Side-chain recognition between a minibinder and the repressor CsiR

CsiR is a bacterial transcriptional repressor of the helix-turn-helix class. The site considered here is a surface of short strands and loops, bordered by helices. The binder, 63 residues long, meets it with its second and third helices and the loop between them.

Target sequence: MVQSLTDKPKPQRSAVVPPKAASSPPKAANGLAVASASTLTDRAYREIEEAIVTLRLKPGDILSEQMLAAATGIGRTPIREALQRLAIEGLVTILPRKGILVSEINPRSQLLVFEVRRELERMLCRNGADRATKEQRAQALQIAKSIERAAQQNDDMAFMRLDRELNQLILDVGHNEYATRALKLTQGLSRRFWYQHYRVAADLPLCARLHAAQSRAIGEGNSKGAAEATDKLMDYMESFARATVTV

Starting binder: GAEEVKRELIRRMRRYIREAPNDPVHQELKAQVRRVIGALESQDFTVEELREIGRWFESVEAQ

The two are predicted to dock like this:
Amino acid sequence: MVQSLTDKPKPQRSAVVPPKAASSPPKAANGLAVASASTLTDRAYREIEEAIVTLRLKPGDILSEQMLAAATGIGRTPIREALQRLAIEGLVTILPRKGILVSEINPRSQLLVFEVRRELERMLCRNGADRATKEQRAQALQIAKSIERAAQQNDDMAFMRLDRELNQLILDVGHNEYATRALKLTQGLSRRFWYQHYRVAADLPLCARLHAAQSRAIGEGNSKGAAEATDKLMDYMESFARATVTV
Amino acid sequence: GAEEVKRELIRRMRRYIREAPNDPVHQELKAQVRRVIGALESQDFTVEELREIGRWFESVEAQ
Repeated sequence: MVQSLTDKPKPQRSAVVPPKAASSPPKAANGLAVASASTLTDRAYREIEEAIVTLRLKPGDILSEQMLAAATGIGRTPIREALQRLAIEGLVTILPRKGILVSEINPRSQLLVFEVRRELERMLCRNGADRATKEQRAQALQIAKSIERAAQQNDDMAFMRLDRELNQLILDVGHNEYATRALKLTQGLSRRFWYQHYRVAADLPLCARLHAAQSRAIGEGNSKGAAEATDKLMDYMESFARATVTV
Repeated sequence: GAEEVKRELIRRMRRYIREAPNDPVHQELKAQVRRVIGALESQDFTVEELREIGRWFESVEAQ
């Protein structure tokens, strides 16, 4: 059974513009036939990750590489590469010839994840506010505005995509390869956990405003404010996680 | 072989569904386990794949 990974289970977006492309273009040797393997891998990764964190591909689903290739329109090699990245990030388990098993949601682990995230994100955001380039500051301010708009519109799909963009910005401005590796192990799991429970246990407008404050502090070069915004966001995330296990 | 491993894995998964708590967290985990049982009953898997599914299930059991 082949299903498009871009189908949403509910109408969530209204006017969200796709995130801008941040990667270098492929070499100009052959523009049509050389949408590079890394570009196709990145697209496959984004489409499959989004489907997993938004629960279109559910925990416990077993999916073949052939089905994922058909659903995305992307060849098997980029699909396999994307799945390896998702496996490293804990979102899938590789089944050698069958494809993948979508990983379980583990509520107990989220509180432990937030302890690590708090320390690493605080450091990266503080340093990033001091170190961001002019272009990165403009990006941070734009993300903050877009996240605030998503909150006003109660648009959870826009929020999820902007959250990914903000996560990447924080890693980029932080310039710490080891913190980057540690955080990437947790981001998809936390995003999916939030998406599964936010309608019952969370306040999307508040969640989005806290993310916007984090991004805005980076854009304004406010290192102390970036650290404080990160702590407030982590306090909210911990409170959200505790509420989901008591409901 | 593979059929024996699959049968034992399904038996353990069904025991989990019967015996694990019924709070909302475990209800969600049980739903995930039921989906995997459905796949195990409808498809063929190698022993290596069944071992990976078994590791997945151990993670579910550990919560």

All structures and binding changes are computed, reflecting a model's assessment of each variant's interface rather than any measurement. Each design makes one replacement in the current lead, initially the starting binder.

Here Val25Tyr, in the second helix, keeps predicted binding steady. Like valine, tyrosine rests against the target's Pro107, and it adds a hydrogen bond to Arg108. The binder's Gln63 also bonds to Arg108, while its Ile53 loses contact with the target's Leu95. The lead is unchanged.

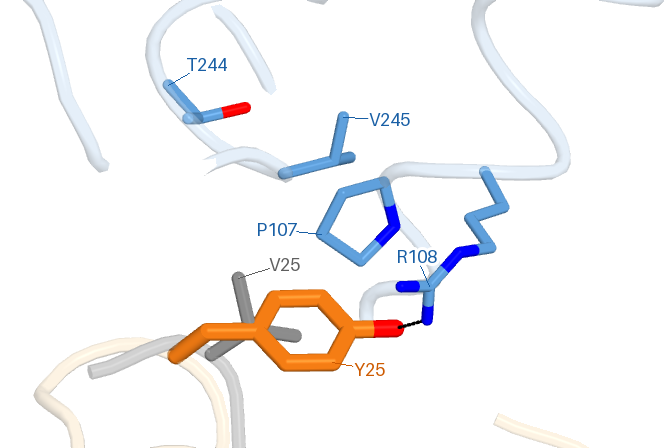
Val25Tyr near target Pro107 and Arg108, with the old side chain gray, the new one orange and target residues blue. Dashes in these pictures mark polar contacts in a single prediction; the discussion ignores those that don't recur across predictions.

For the binder carrying Thr46Glu, in the connecting loop, predicted association is on par with the current lead. Threonine only grazes the target's Arg97, whereas glutamate forms a salt bridge with it. Desolvating the charges may cost as much as pairing them returns. Threonine stays.

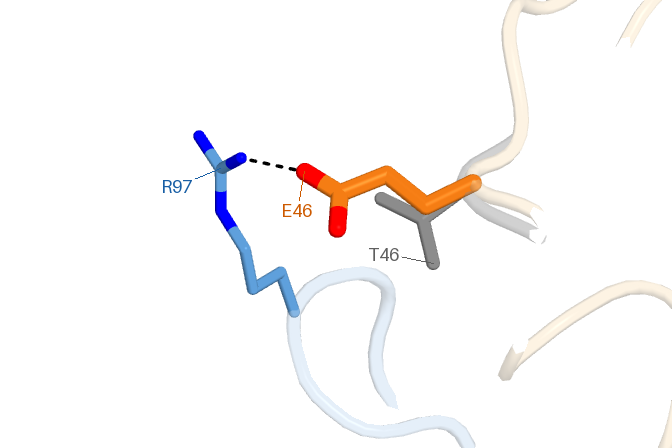
Thr46Glu beside target Arg97.

Binding is next examined for Trp56Gly, in the third helix, and the predicted result is a large loss. Tryptophan lies against the target's Leu101 and Glu104, and with glycine the binder cannot be placed reliably. Removing the ring probably empties an important contact and loosens the helix.

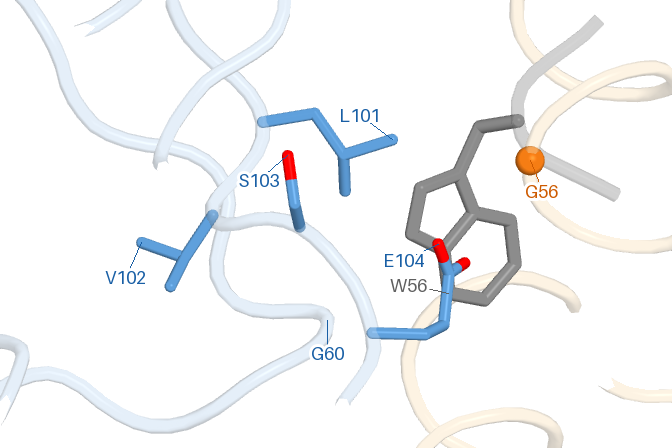
Trp56Gly opposite the target strand and loop from Leu101 to Glu104.

Assuming the binder acquires Gln63Ala, at its C-terminus, the complex is expected to be more stable. Glutamine brushes the target's Asn106, and alanine brushes both Asn106 and Arg108. Such faint contacts do not explain the gain. This design becomes the current lead.

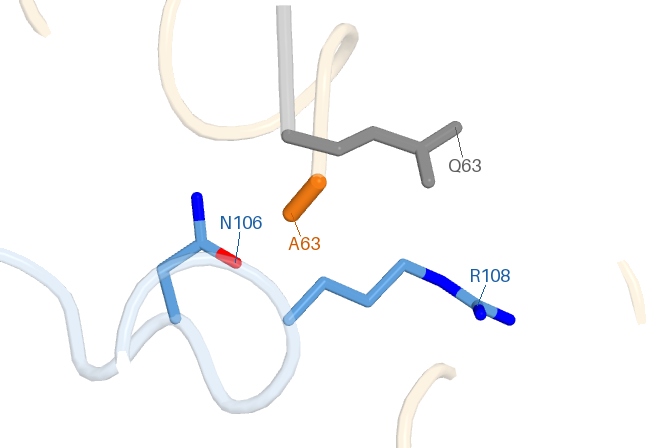
Gln63Ala near target Asn106 and Arg108.

Here Trp56Phe raises predicted binding greatly. Phenylalanine gives up the hydrogen bond that tryptophan makes to the target's Glu104 in the current lead, but still touches Leu101 and Glu104 and also reaches Pro59, Gly60 and Ser103. The smaller ring seems to seat more fully between these two stretches of target chain. Among other shifts, the binder's Glu49 gains a salt bridge to the target's Arg97, and its Val25 leaves Pro107. The replacement is carried forward.

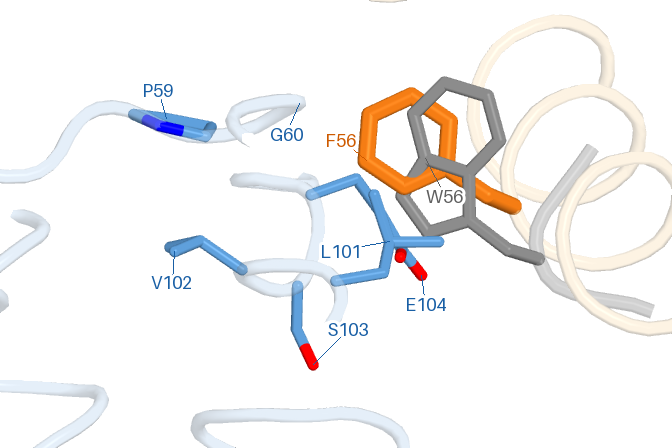
Trp56Phe among target Pro59, Gly60 and Leu101 to Glu104.

For the binder carrying Arg35Gln, in the second helix, predicted association is strongly disfavored relative to the current lead. Arginine lies along the target's Lys58 and hydrogen-bonds to the backbone of Pro59. Glutamine yields no dependable model of the complex, perhaps because the shorter, neutral side chain cannot maintain that grip. Arginine stays.

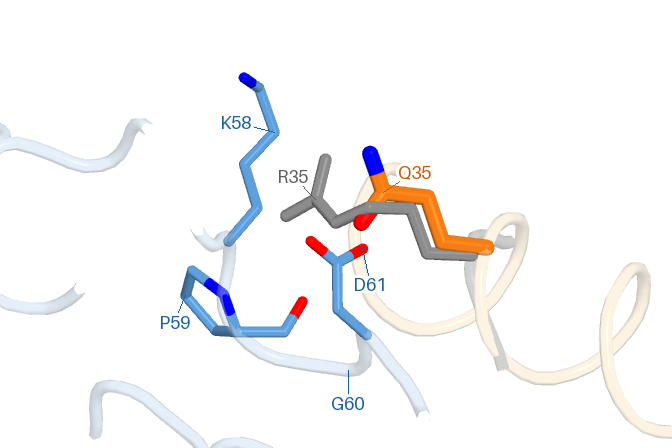
Arg35Gln, laid onto the earlier design's pose, beside target Lys58 to Asp61.

When binding is examined for Ile53Pro, the prediction is a large loss. Isoleucine makes only light contact with the target's Ile62 and Leu101, yet the proline variant finds no convincing placement. Proline lacks the amide hydrogen used in helical bonding, so it may distort the third helix just ahead of Phe56.

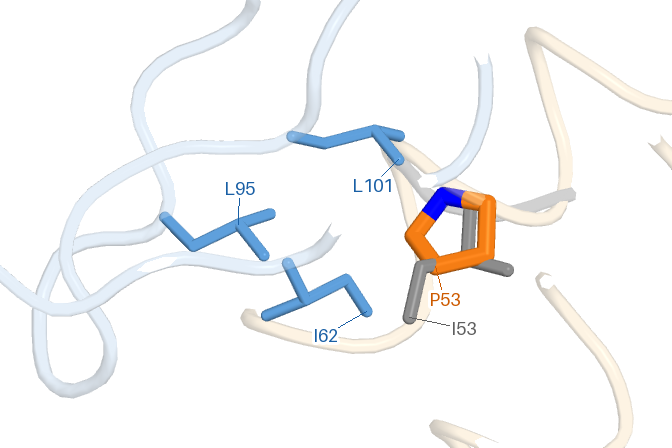
Ile53Pro, laid onto the earlier design's pose, near target Ile62, Leu95 and Leu101.

Assuming the binder acquires Val36Pro, in the second helix, the modelled complex is more stable. Valine touches the target's Gly60, while proline touches both Gly60 and Ile62. The binder's Arg35 now meets Gly60, and its His26 and Ala63 reach the target's Thr246, although its Asp44 loses a backbone bond to Arg97. Proline usually strains a helix, but here its compact ring, perhaps with a small bend, appears to improve the fit. This design becomes the current lead.

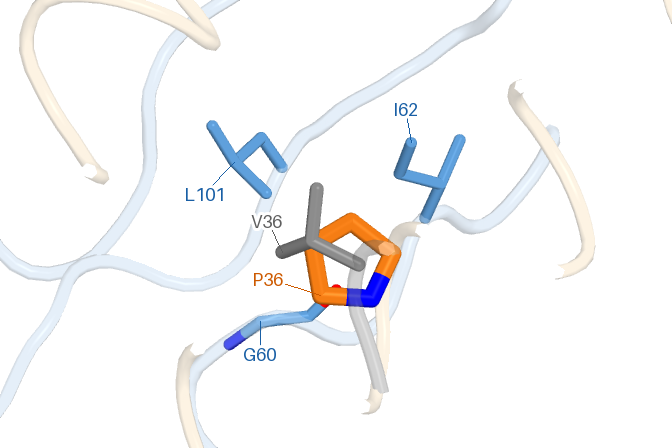
Val36Pro near target Gly60, Ile62 and Leu101.

Here Phe56Ile lowers predicted binding sharply. Isoleucine keeps the target's Leu101 and Glu104 but misses Pro59, Gly60 and Ser103, and the binder's contacts with Thr246 lapse. Hydrophobicity alone seems insufficient, since a branched chain does not cover the same surface as a flat ring.

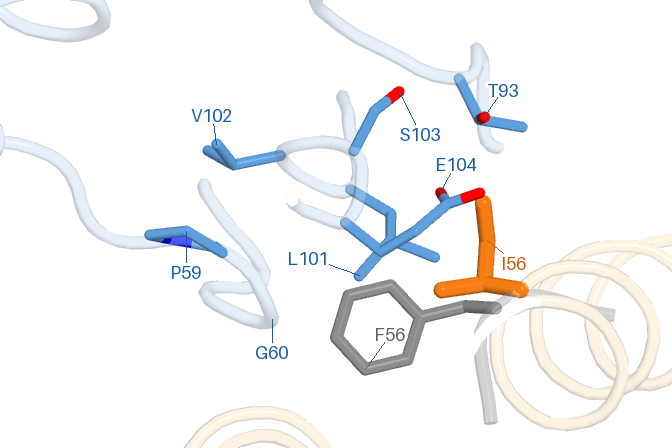
Phe56Ile among target Pro59, Gly60 and Leu101 to Glu104.

For the binder carrying Glu28Asn, in the second helix, computed association matches that of the current lead. Asparagine preserves the hydrogen bond to the target's Gln196, though it no longer nestles against that residue. The negative charge appears dispensable, and the lead is unchanged.

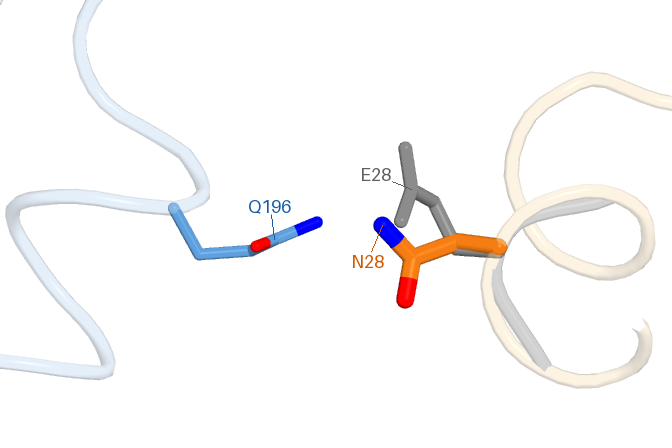
Glu28Asn beside target Gln196.

Binding is then examined for Phe56Thr, and the predicted result is a large loss. Of the target residues that surround the ring, threonine reaches only Leu101, and the binder's C-terminal backbone bonds to Arg108 and Thr246 disappear. A small, partly polar side chain probably leaves too much of the site unfilled.

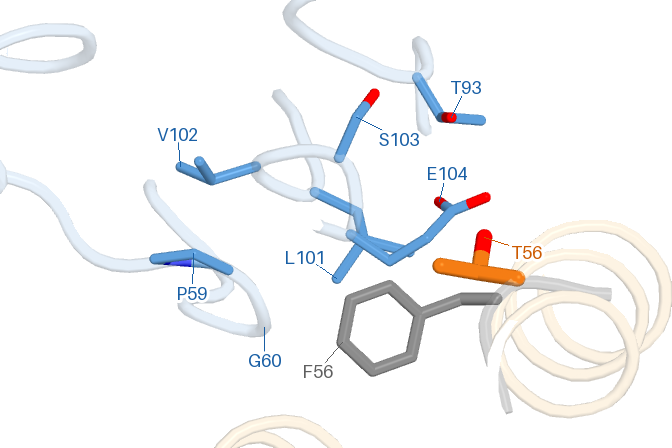
Phe56Thr among target Pro59, Gly60 and Leu101 to Glu104.

Assuming the binder acquires Glu52Leu, in the third helix, the complex is expected to be about as stable as before. Both side chains lie against the target's Thr93 and Leu95, suggesting that glutamate's carbon chain already supplies the useful contact. The binder's links to Arg108 and Thr246 drop away with little net effect. Glutamate stays.

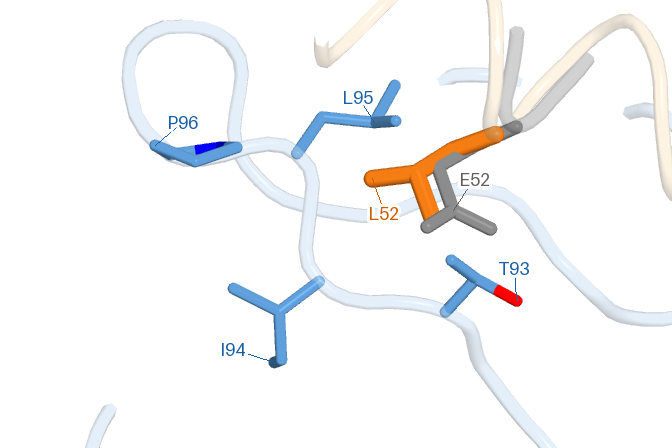
Glu52Leu alongside target Thr93 to Pro96.

Here Phe56Lys lowers predicted binding steeply. The ring's broad contact gives way to a complex that cannot be modelled with confidence. Although the target's Glu104 is close, a flexible, charged chain is probably a poor fit beside Pro59 and Leu101. Phenylalanine stays.

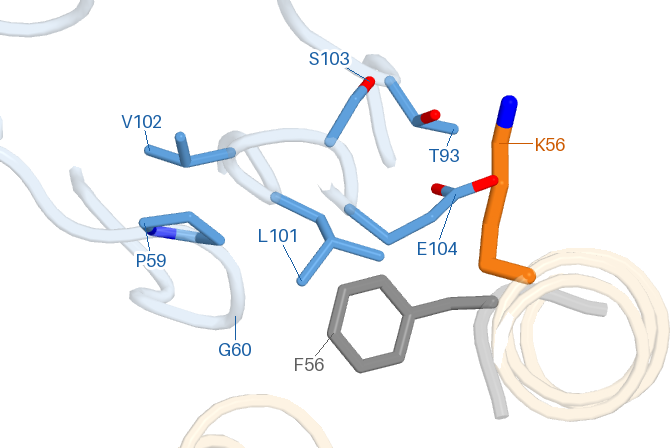
Phe56Lys among target Pro59, Gly60 and Leu101 to Glu104.

For the binder carrying Glu28Lys, predicted association is level with the current lead. Lysine loses the hydrogen bond to the target's Gln196 but leans against Gln196 and His197. Since acidic, neutral and basic residues all fare alike, this position appears to impose little selectivity. Glutamate stays.

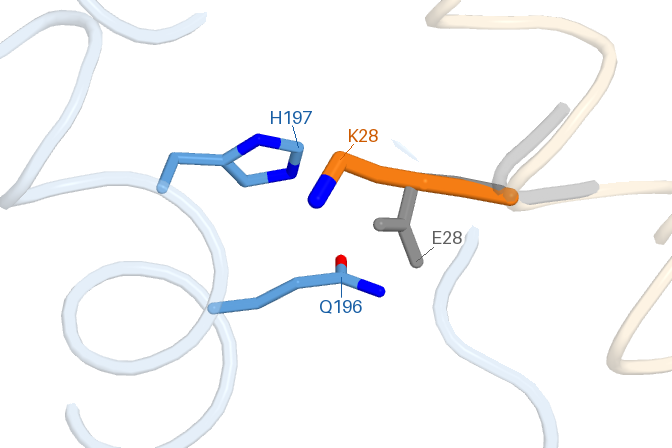
Glu28Lys beside target Gln196 and His197.

When binding is examined for Ala62Gly, at the end of the third helix, the prediction is parity with the current lead. Alanine's backbone hydrogen bond to the target's Arg108 fades to a glancing contact, while the binder's Ala63 settles against the target's Asn106. The tip of the helix seems able to rearrange at little cost, and the lead is unchanged.

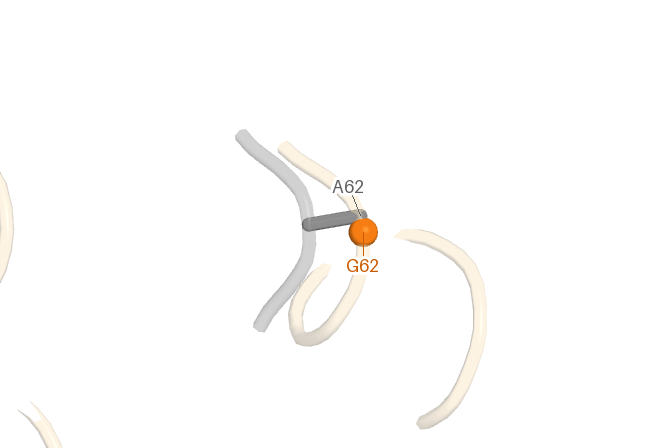
Ala62Gly, with no target residue close enough to be drawn.

Assuming the binder acquires Ala62Leu, the modelled complex is about as stable as before. The backbone bond to the target's Arg108 again weakens to a passing touch, and the larger side chain finds no new partner. Neither size nor that bond appears to matter much here, and alanine stays.

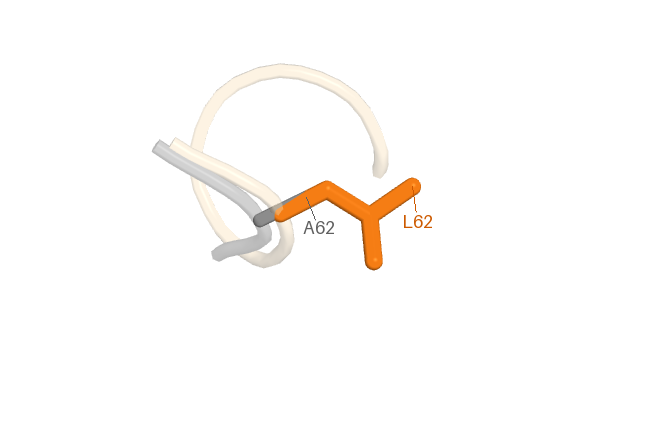
Ala62Leu, with no target residue close enough to be drawn.

The best design overall carries Val36Pro, Trp56Phe and Gln63Ala. Its interface is modelled with confidence, and its predicted binding is far better than that of the starting binder.

Final binder: GAEEVKRELIRRMRRYIREAPNDPVHQELKAQVRRPIGALESQDFTVEELREIGRFFESVEAA

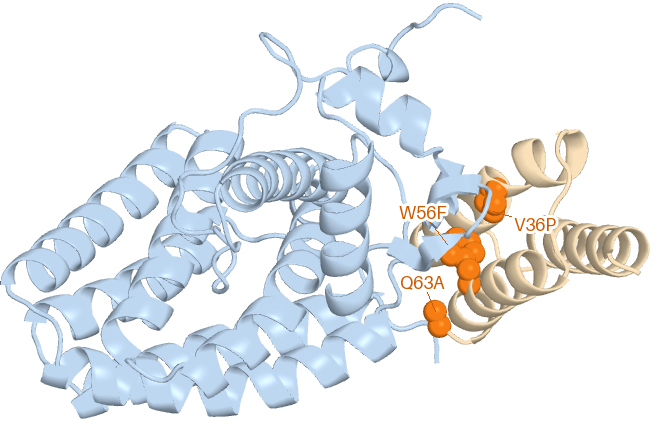
The final complex, with the target pale blue, the binder pale orange and the side chains that differ from the start as orange spheres.

Against this target, the predictions favor above all an aromatic ring at binder position 56, between the target's Pro59 and Gly60 and its Leu101, Ser103 and Glu104. Phenylalanine clearly surpasses tryptophan, while glycine, isoleucine, threonine and lysine are all strongly disfavored. They also favor arginine over glutamine at binder position 35, reaching the backbone of the target's Pro59, and a compact proline at 36, against the target's Gly60 and Ile62. Alanine is preferred at 63, for reasons the contacts leave open.

Proline is to be avoided at binder position 53, where the third helix probably needs to stay regular. Positions 25, 28, 46, 52 and 62 tolerate the replacements tried, and an added hydrogen bond or salt bridge at 25 or 46 brings no clear predicted gain. The models chiefly reward a close fit to the target's central strands and the loops beside them.